The target is the large ribosomal subunit protein bL12.

Target sequence: MEGMVKIIEQMSVLELSELVKVLEDRFGVSAAPAVAAVAAAGAPGAGAGAEEEKSVFDVILTDIGPKKINVIKEVRALTSLGLKEAKDLVEAAPKEVKTELPKEEAEKMKKQLEAAGAKVELK

Starting binder sequence: SYYYAYRFRRYQAAVNAIRATIRRLAPNLDIEGIAEMLLEIIEFFQERYGEKATERLYREFFKLYDKAKKEGMSKDEIIKEFTKLLRRFFRRLQ

Structure prediction before any mutation:
């Protein structure tokens, strides 16, 4: 099926202005990169000292899906990894994203990564 | 020749506008923030042109990022190199 020739030979003026606006919204207004808040919040490890059937879980990224860059961004938001490390983790799937998380946090992380298009297992 | 000059000018204008935006925003960002901004640009293109069309740009960007971190490239050097990658990307789309 050939389909359409994808001649979007250059960006339209509208697409270019959308890109500029996205960049200004994310990076323009005294915006710190979204790095500090994420790092501070990336302290999972809530005390899972209780012993039950299985009180902590590993979050395993099993398939990255069709939106690789979006999964990289979510991994960075959910961990304190740098950009290269997050990219390497995502490209190394199947791979653990976090280990020994309480069930509630592991399920939340699984949902967020699945919303980005990945497949995730808890073990 | 007129048609060629017209096509050349159109993508050059887009590249120049993107570079100007990067240069305007870069002073408020560290190297990691600049890298995030450049990756956001690549994601924007992936959404519009597809992963196949952007895969080489994606790979070239991470090679540039790794080099920038290892060799301590300045912001201006990173922007210059990324602009070259953008020009090649737009040429491939023609």
């Amino acid at each position: 099926m050939e389909g359409m020739v994808k001649i979007i030979e250059q960006m339209s003026v509208l697409e270019l202005s959308e890109l500029v606006k996205v960049l200004e919204d994310r990076f323009g207004v005294s915006a710190a990169p979204a790095v500090a808040a994420v790092a501070a919040a990336g302290a999972p490890g809530a005390g899972a000292g209780a012993e039950e059937e299985k009180s902590v879980f590993d979050v395993i990224l099993t398939d990255i899906g069709p939106k690789k860059i979006n999964v990289i961004k979510e991994v960075r938001a959910l961990t304190s990894l740098g950009l290269k490390e997050a990219k390497d983790l995502v490209e190394a799937a199947p791979k653990e994203v976090k280990t020994e998380l309480p069930k509630e946090e592991a399920e939340k992380m699984k949902k967020q990564l699945e919303a980005a298009g990945a497949k995730v297992e808890l073990k | 020749s007129y048609y060629y000059a017209y096509r050349f000018r159109r993508y050059q204008a887009a590249v120049n506008a993107i570079r100007a935006t990067i240069r305007r925003l870069a002073p408020n960002l560290d190297i990691e923030g600049i890298a995030e901004m450049l990756l956001e640009i690549i994601e924007f293109f992936q959404e519009r042109y597809g992963e196949k069309a952007t895969e080489r740009l994606y790979r070239e960007f991470f090679k540039l990022y790794d080099k920038a971190k290892k060799e301590g490239m300045s912001k201006d050097e990173i922007i210059k190199e990324f602009t070259k990658l953008l020009r090649r990307f737009f040429r491939r789309l023609q």

All structures and changes in binding described here are computed, and none has been measured.

The first variant combines L39K and E40K, and ranks far worse than the starting design. Binder Leu39 originally rests against target Ile69, while Glu40 forms salt bridges with target Arg26 and Lys73. The variant cannot be placed reliably, but adding positive charge beside those basic residues plausibly causes repulsion.

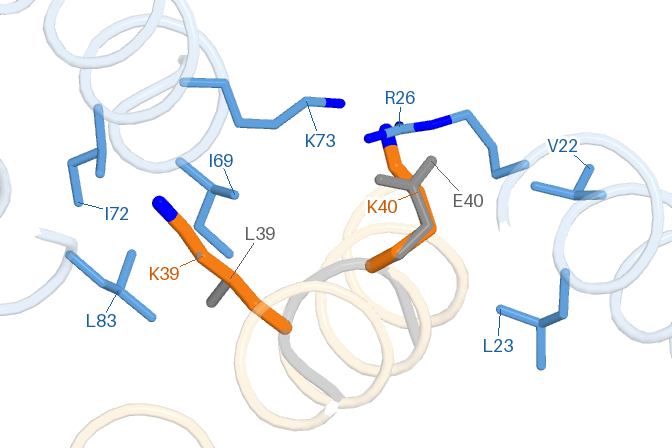
E40K and L39K overlaid on the earlier pose near target Arg26, Ile69 and Lys73, with old side chains gray, new ones orange and target residues blue. Throughout, dashed lines are the polar contacts of just the one model drawn; the text counts only contacts that most of the models share.

With R24Y and E47Y, predicted affinity decreases sharply. Binder Arg24 had paired with target Glu24, whereas Glu47 only grazed target Lys67. Neither tyrosine finds a lasting contact, and binder Glu55 loses its salt bridge to target Lys68. The lost charge pairs may explain the drop.

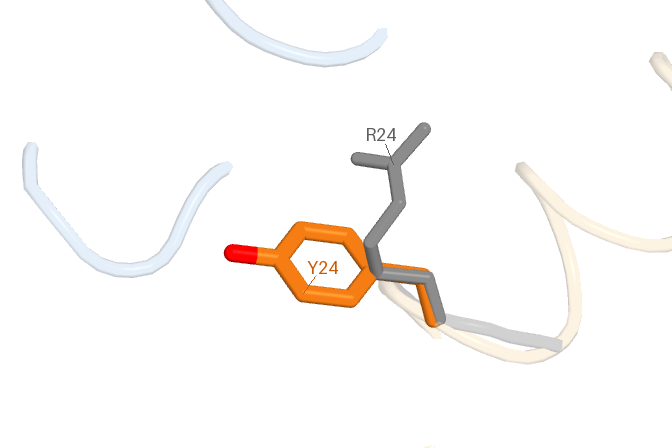
R24Y with the old binder overlaid on the new pose, and no target residue near enough to draw.

I18Q with E40Q also ranks far worse. Binder Ile18 had nestled against target Leu16 and Leu19, a greasy surface ill suited to a polar amide. Glutamine at 40 keeps glutamate's shape but lacks its charge. Either change could matter, and the modelled pose is too uncertain to say more.

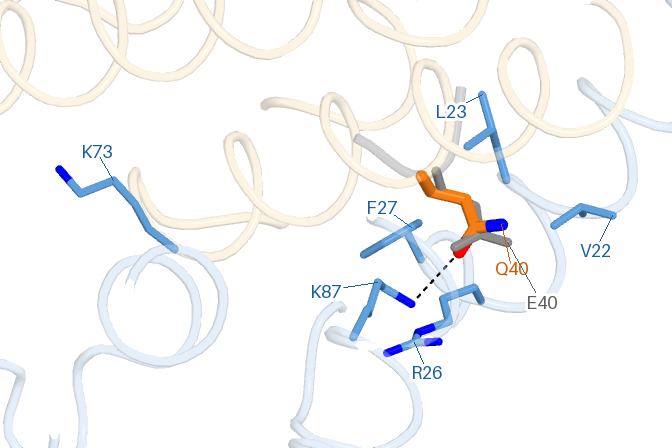
E40Q among target Leu23, Arg26, Phe27 and Lys73.

Substituting Y58Q and F62W decreases predicted affinity. Binder Tyr58 lay across target Lys68, Ile69 and Ile72 and hydrogen-bonded to Glu91, but glutamine retains only Ile69. Trp62 keeps phenylalanine's contacts with target Leu83 and Lys87 and adds Ile72, apparently too little to compensate.

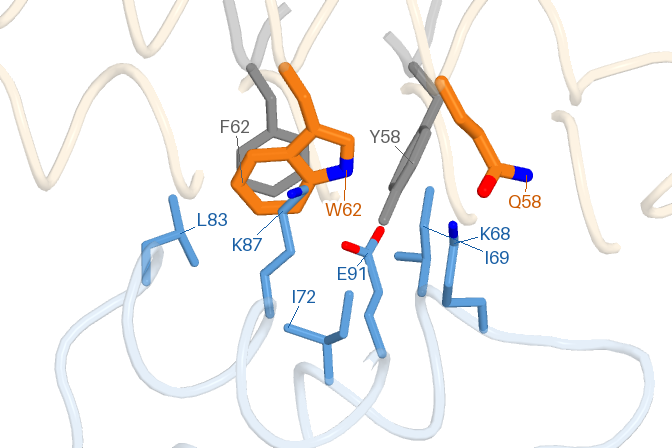
Y58Q and F62W near target Ile69, Ile72, Leu83 and Glu91.

The variant carrying E43F and Y49R ranks worse. Binder Glu43 had touched target Ile69 and formed a salt bridge with Lys73, while phenylalanine holds neither. Arg49 improves on tyrosine's glancing contacts, pairing with target Glu15 and hydrogen-bonding to the Gln10 backbone, so position 43 is the likelier source of the loss.

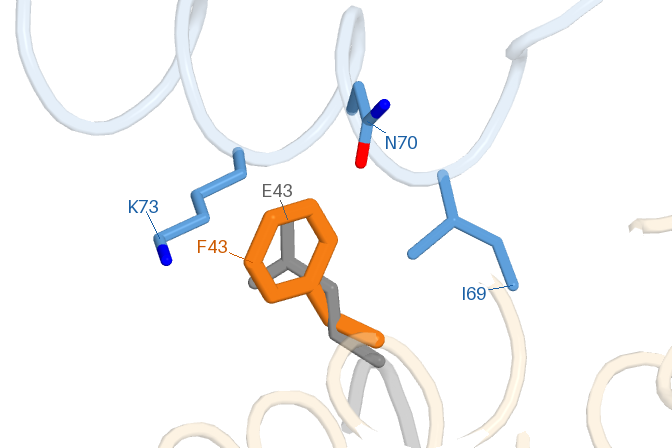
E43F beside target Ile69, Asn70 and Lys73.

R10S and E51L bring a large decrease in predicted affinity. Binder Arg10 only brushed target Glu9, but Glu51 had a salt bridge with target Lys68, and neither replacement keeps a steady contact. The binder shifts, breaking the links from its Glu36 to target Arg76 and its Glu40 to target Lys73. Polar contacts at the edge may help hold the whole pose.

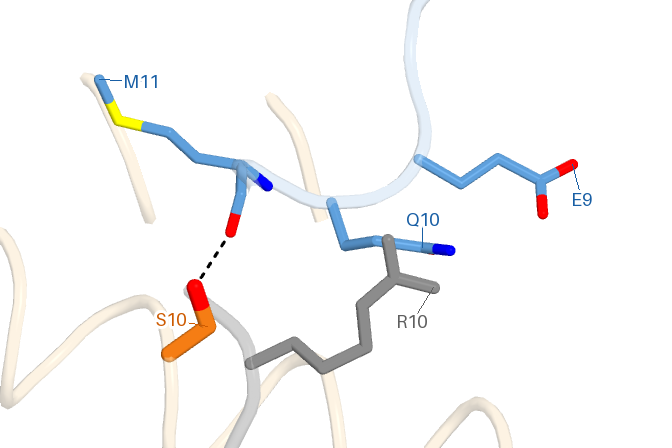
R10S near target Glu9, Gln10 and Met11.

Next, E43Q with E55I ranks worse. Binder Gln43 stays against target Ile69 and hydrogen-bonds to Asn70 and Lys73, but gives up the salt bridge. Ile55 scarcely reaches target Lys68, with which glutamate had paired. Neutral contacts seem a poor exchange for acids on this lysine-rich face.

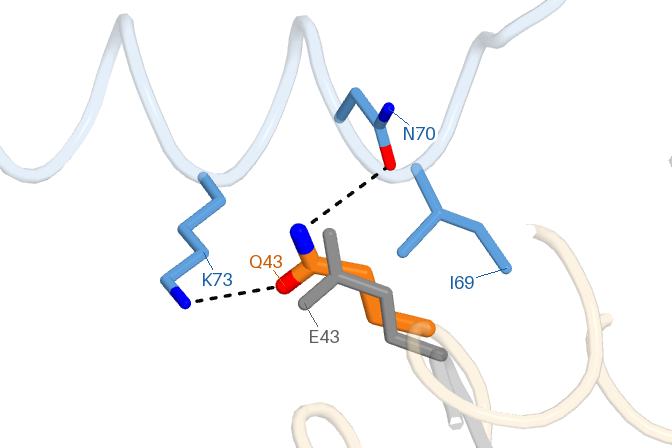
E43Q with target Ile69, Asn70 and Lys73.

Predicted affinity increases with E40D and E47N, and this variant becomes the working design. Binder Asp40 gives up glutamate's contacts with target Val22 and Leu23, yet still touches Phe27 and pairs with Arg26 and Lys73, suggesting that charge matters more than length. Asn47 remains peripheral, near target Lys67 and Asn70. Meanwhile, binder Gln46 gains hydrogen bonds to the backbone of target Lys68 and Ile69. Either substitution could be responsible for the gain.

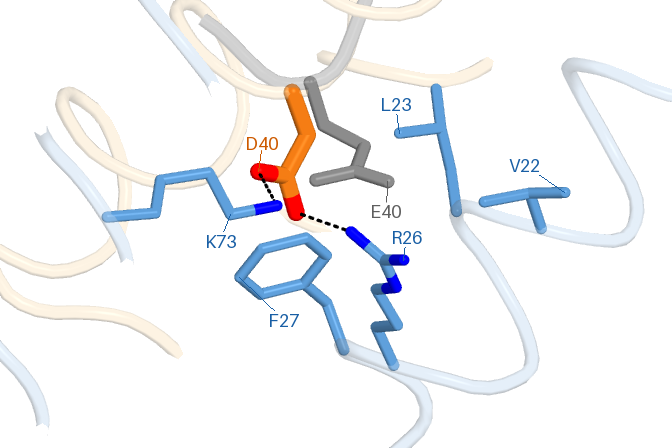
E40D near target Arg26, Phe27 and Lys73.

Against this new working design, D40V with F61Y ranks far worse. Binder Val40 touches target Leu23, Arg26 and Phe27 but cannot form aspartate's salt bridges, which fits the earlier losses when this acid was removed. Tyr61 also largely loses phenylalanine's contact with target Leu83, perhaps because a hydroxyl suits that nonpolar spot poorly.

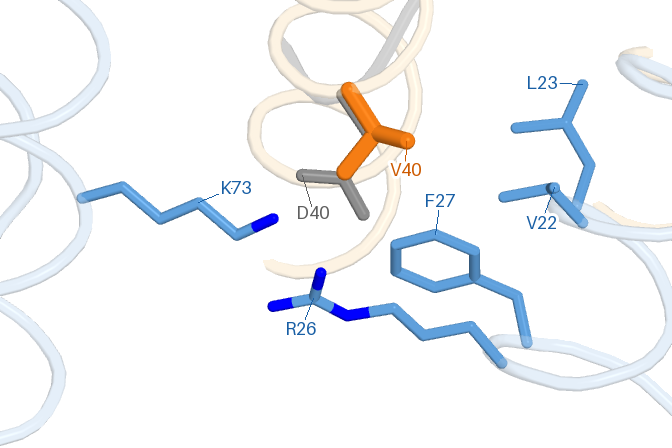
D40V among target Leu23, Arg26, Phe27 and Lys73.

Pairing L39K with E43S decreases predicted affinity steeply. Binder Leu39 and Glu43 had both covered target Ile69, with Glu43 also contacting Asn70 and pairing with Lys73. No dependable pose emerges, though adding a positive charge while removing an acid would be expected to disfavor this site.

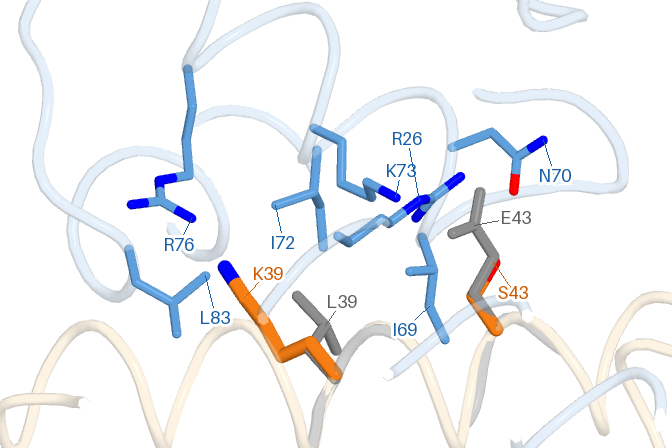
E43S and L39K overlaid on the earlier pose near target Ile69, Asn70 and Lys73.

The N28F and E55Q variant ranks far worse. In a binder loop, Phe28 touches target Val29 just as asparagine did. Gln55 loses the salt bridge to target Lys68, and binder Gln46 loses its hydrogen bond to that lysine's backbone. Together with E55I, this suggests that position 55 needs its charge.

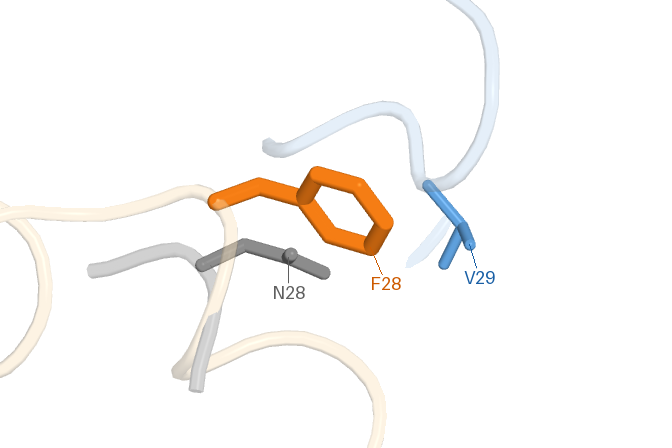
N28F next to target Val29.

G33A with I42L ranks better and is carried forward. Binder Ala33, like glycine, only skims target Phe27, and Leu42 meets target Ile69 as isoleucine did. Elsewhere, binder Leu39 gains target Lys73, while binder Tyr49 and Leu93 reach target Ile8. The substituted residues' own contacts do not explain the gain, but both are better helix formers and may steady the binder's second helix.

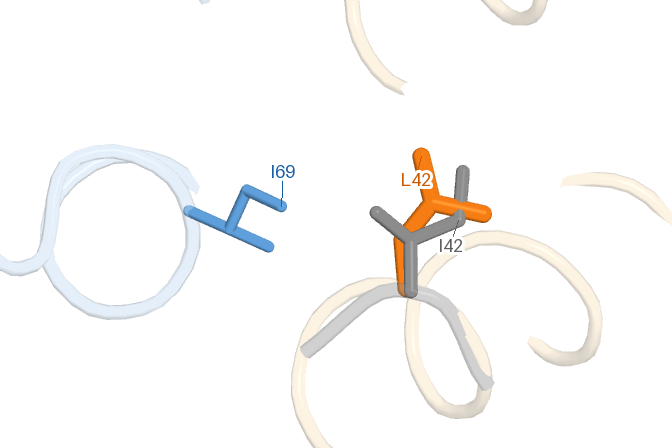
I42L against target Ile69.

Predicted affinity decreases when E43W and F45V are introduced. Binder Trp43 keeps the contact with target Ile69 and the hydrogen bond to Asn70, but loses Lys73. The smaller Val45 no longer reaches target Met11 as phenylalanine did. Both the missing charge and the missing bulk could contribute.

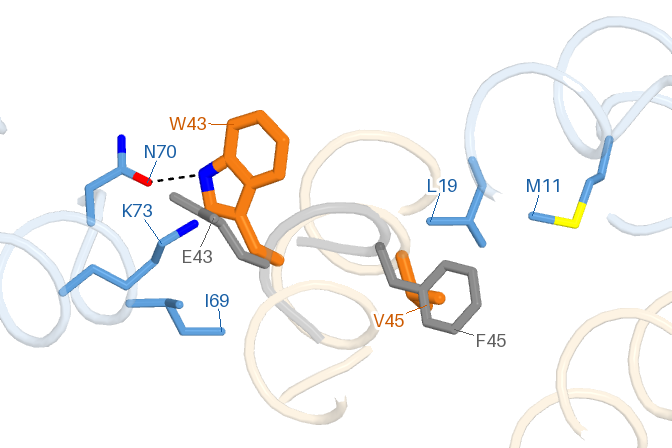
E43W and F45V near target Met11, Ile69, Asn70 and Lys73.

Y11R and E51Q increase predicted affinity, and both enter the working design. Binder Tyr11 had only grazed target Gln10, and arginine makes no persistent contact. Gln51 still lies against target Pro66 and Lys68, but trades glutamate's salt bridge for hydrogen bonds to the backbone of Gly65 and Lys68. An amide can donate hydrogen bonds to backbone carbonyls, as neither glutamate nor leucine side chains can. That makes Gln51 the likelier contributor, although it is not tested alone.

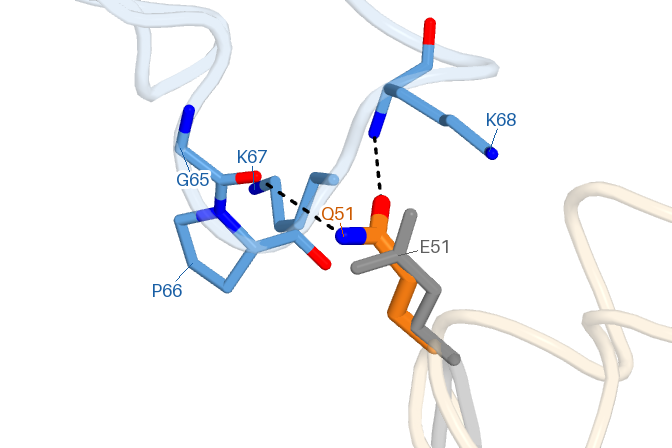
E51Q beside target Gly65, Pro66, Lys67 and Lys68.

With A35I and L42Y, the design ranks far worse. Binder Ala35 had been just within reach of target Leu83, and Leu42 sat against target Ile69. The variant has no reliable placement. Both replacements are larger, so crowding is a plausible cause.

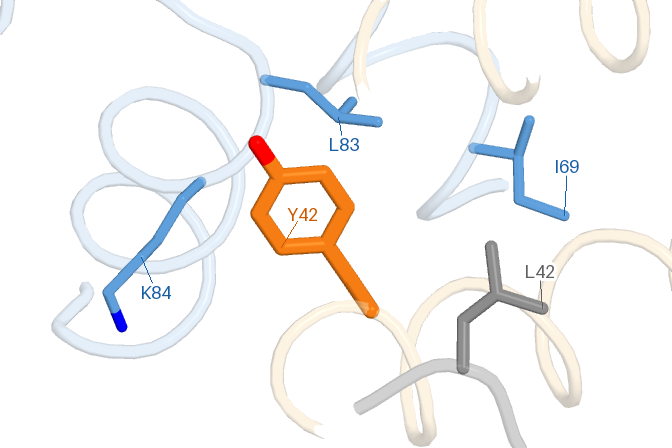
L42Y near target Ile69, Leu83 and Lys84.

Restoring two original residues through L42I and Q51E causes a large decrease in predicted affinity. Binder Ile42 still touches target Ile69, and Glu51 regains its salt bridge with target Lys68. However, the backbone hydrogen bonds of Gln51 disappear, as does the one from binder Gln46 to target Lys68. This supports keeping Leu42 and Gln51 together, without separating their effects.

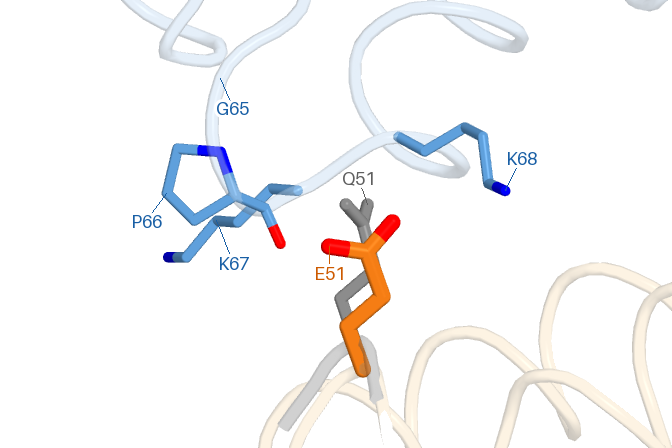
Q51E near target Gly65, Pro66 and Lys68.

The combination of L39N and L42M ranks far worse. Binder Asn39 leaves target Ile69 and Lys73 for Leu83, and Met42 keeps only a faint contact with Ile69. Hydrogen bonds from binder Glu43 to target Asn70 and from binder Gln51 to target Gly65 also vanish. The leucines probably provide a snug cover for Ile69 that supports the surrounding polar contacts.

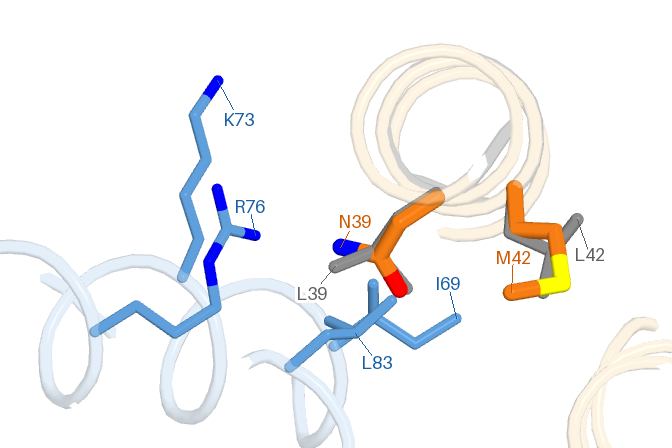
L39N and L42M near target Ile69, Lys73 and Leu83.

The best design overall carries Y11R, G33A, E40D, I42L, E47N and E51Q. It ranks far better than the start, and its interface is predicted with confidence.

Final binder sequence: SYYYAYRFRRRQAAVNAIRATIRRLAPNLDIEAIAEMLLDILEFFQNRYGQKATERLYREFFKLYDKAKKEGMSKDEIIKEFTKLLRRFFRRLQ

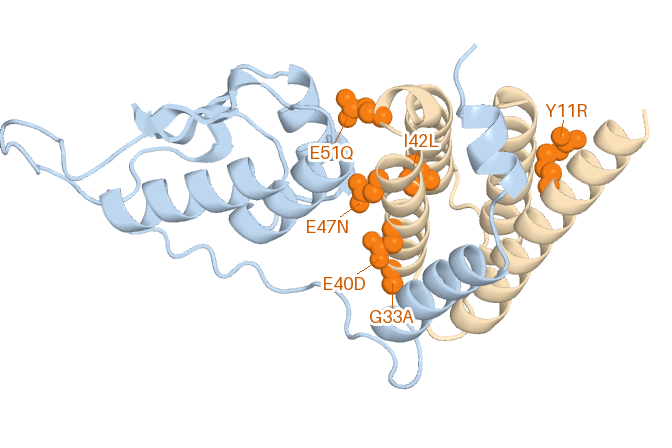
The final complex, with the target pale blue, the binder pale orange and side chains that differ from the start shown as orange spheres.

The predictions favor a binder that covers the target's nonpolar patches and supplies acids to the basic residues around them, though each preference is inferred from paired substitutions. Target Ile69 is best served by leucines at binder positions 39 and 42, with Tyr58 alongside. Binder Ile18, Leu25 and Ile41 cover the surface formed by target Leu16, Leu19, Leu23 and Phe27. Binder Phe45 meets target Met11, and the rings at binder positions 61, 62 and 65 meet target Leu83.

Among polar contacts, the predictions favor binder Asp40 for target Arg26 and Lys73, Glu43 for target Lys73, Glu55 for target Lys68, and Arg24 for target Glu24. Glutamines at binder positions 46 and 51 suit the exposed target backbone from Gly65 to Ile69. The changes predicted to be unfavorable are removing the acids at 40, 43 or 55, placing lysine at 39 or 40, putting polar residues at 18 or 39, crowding position 42, and replacing the rings at 45 or 58 with smaller side chains.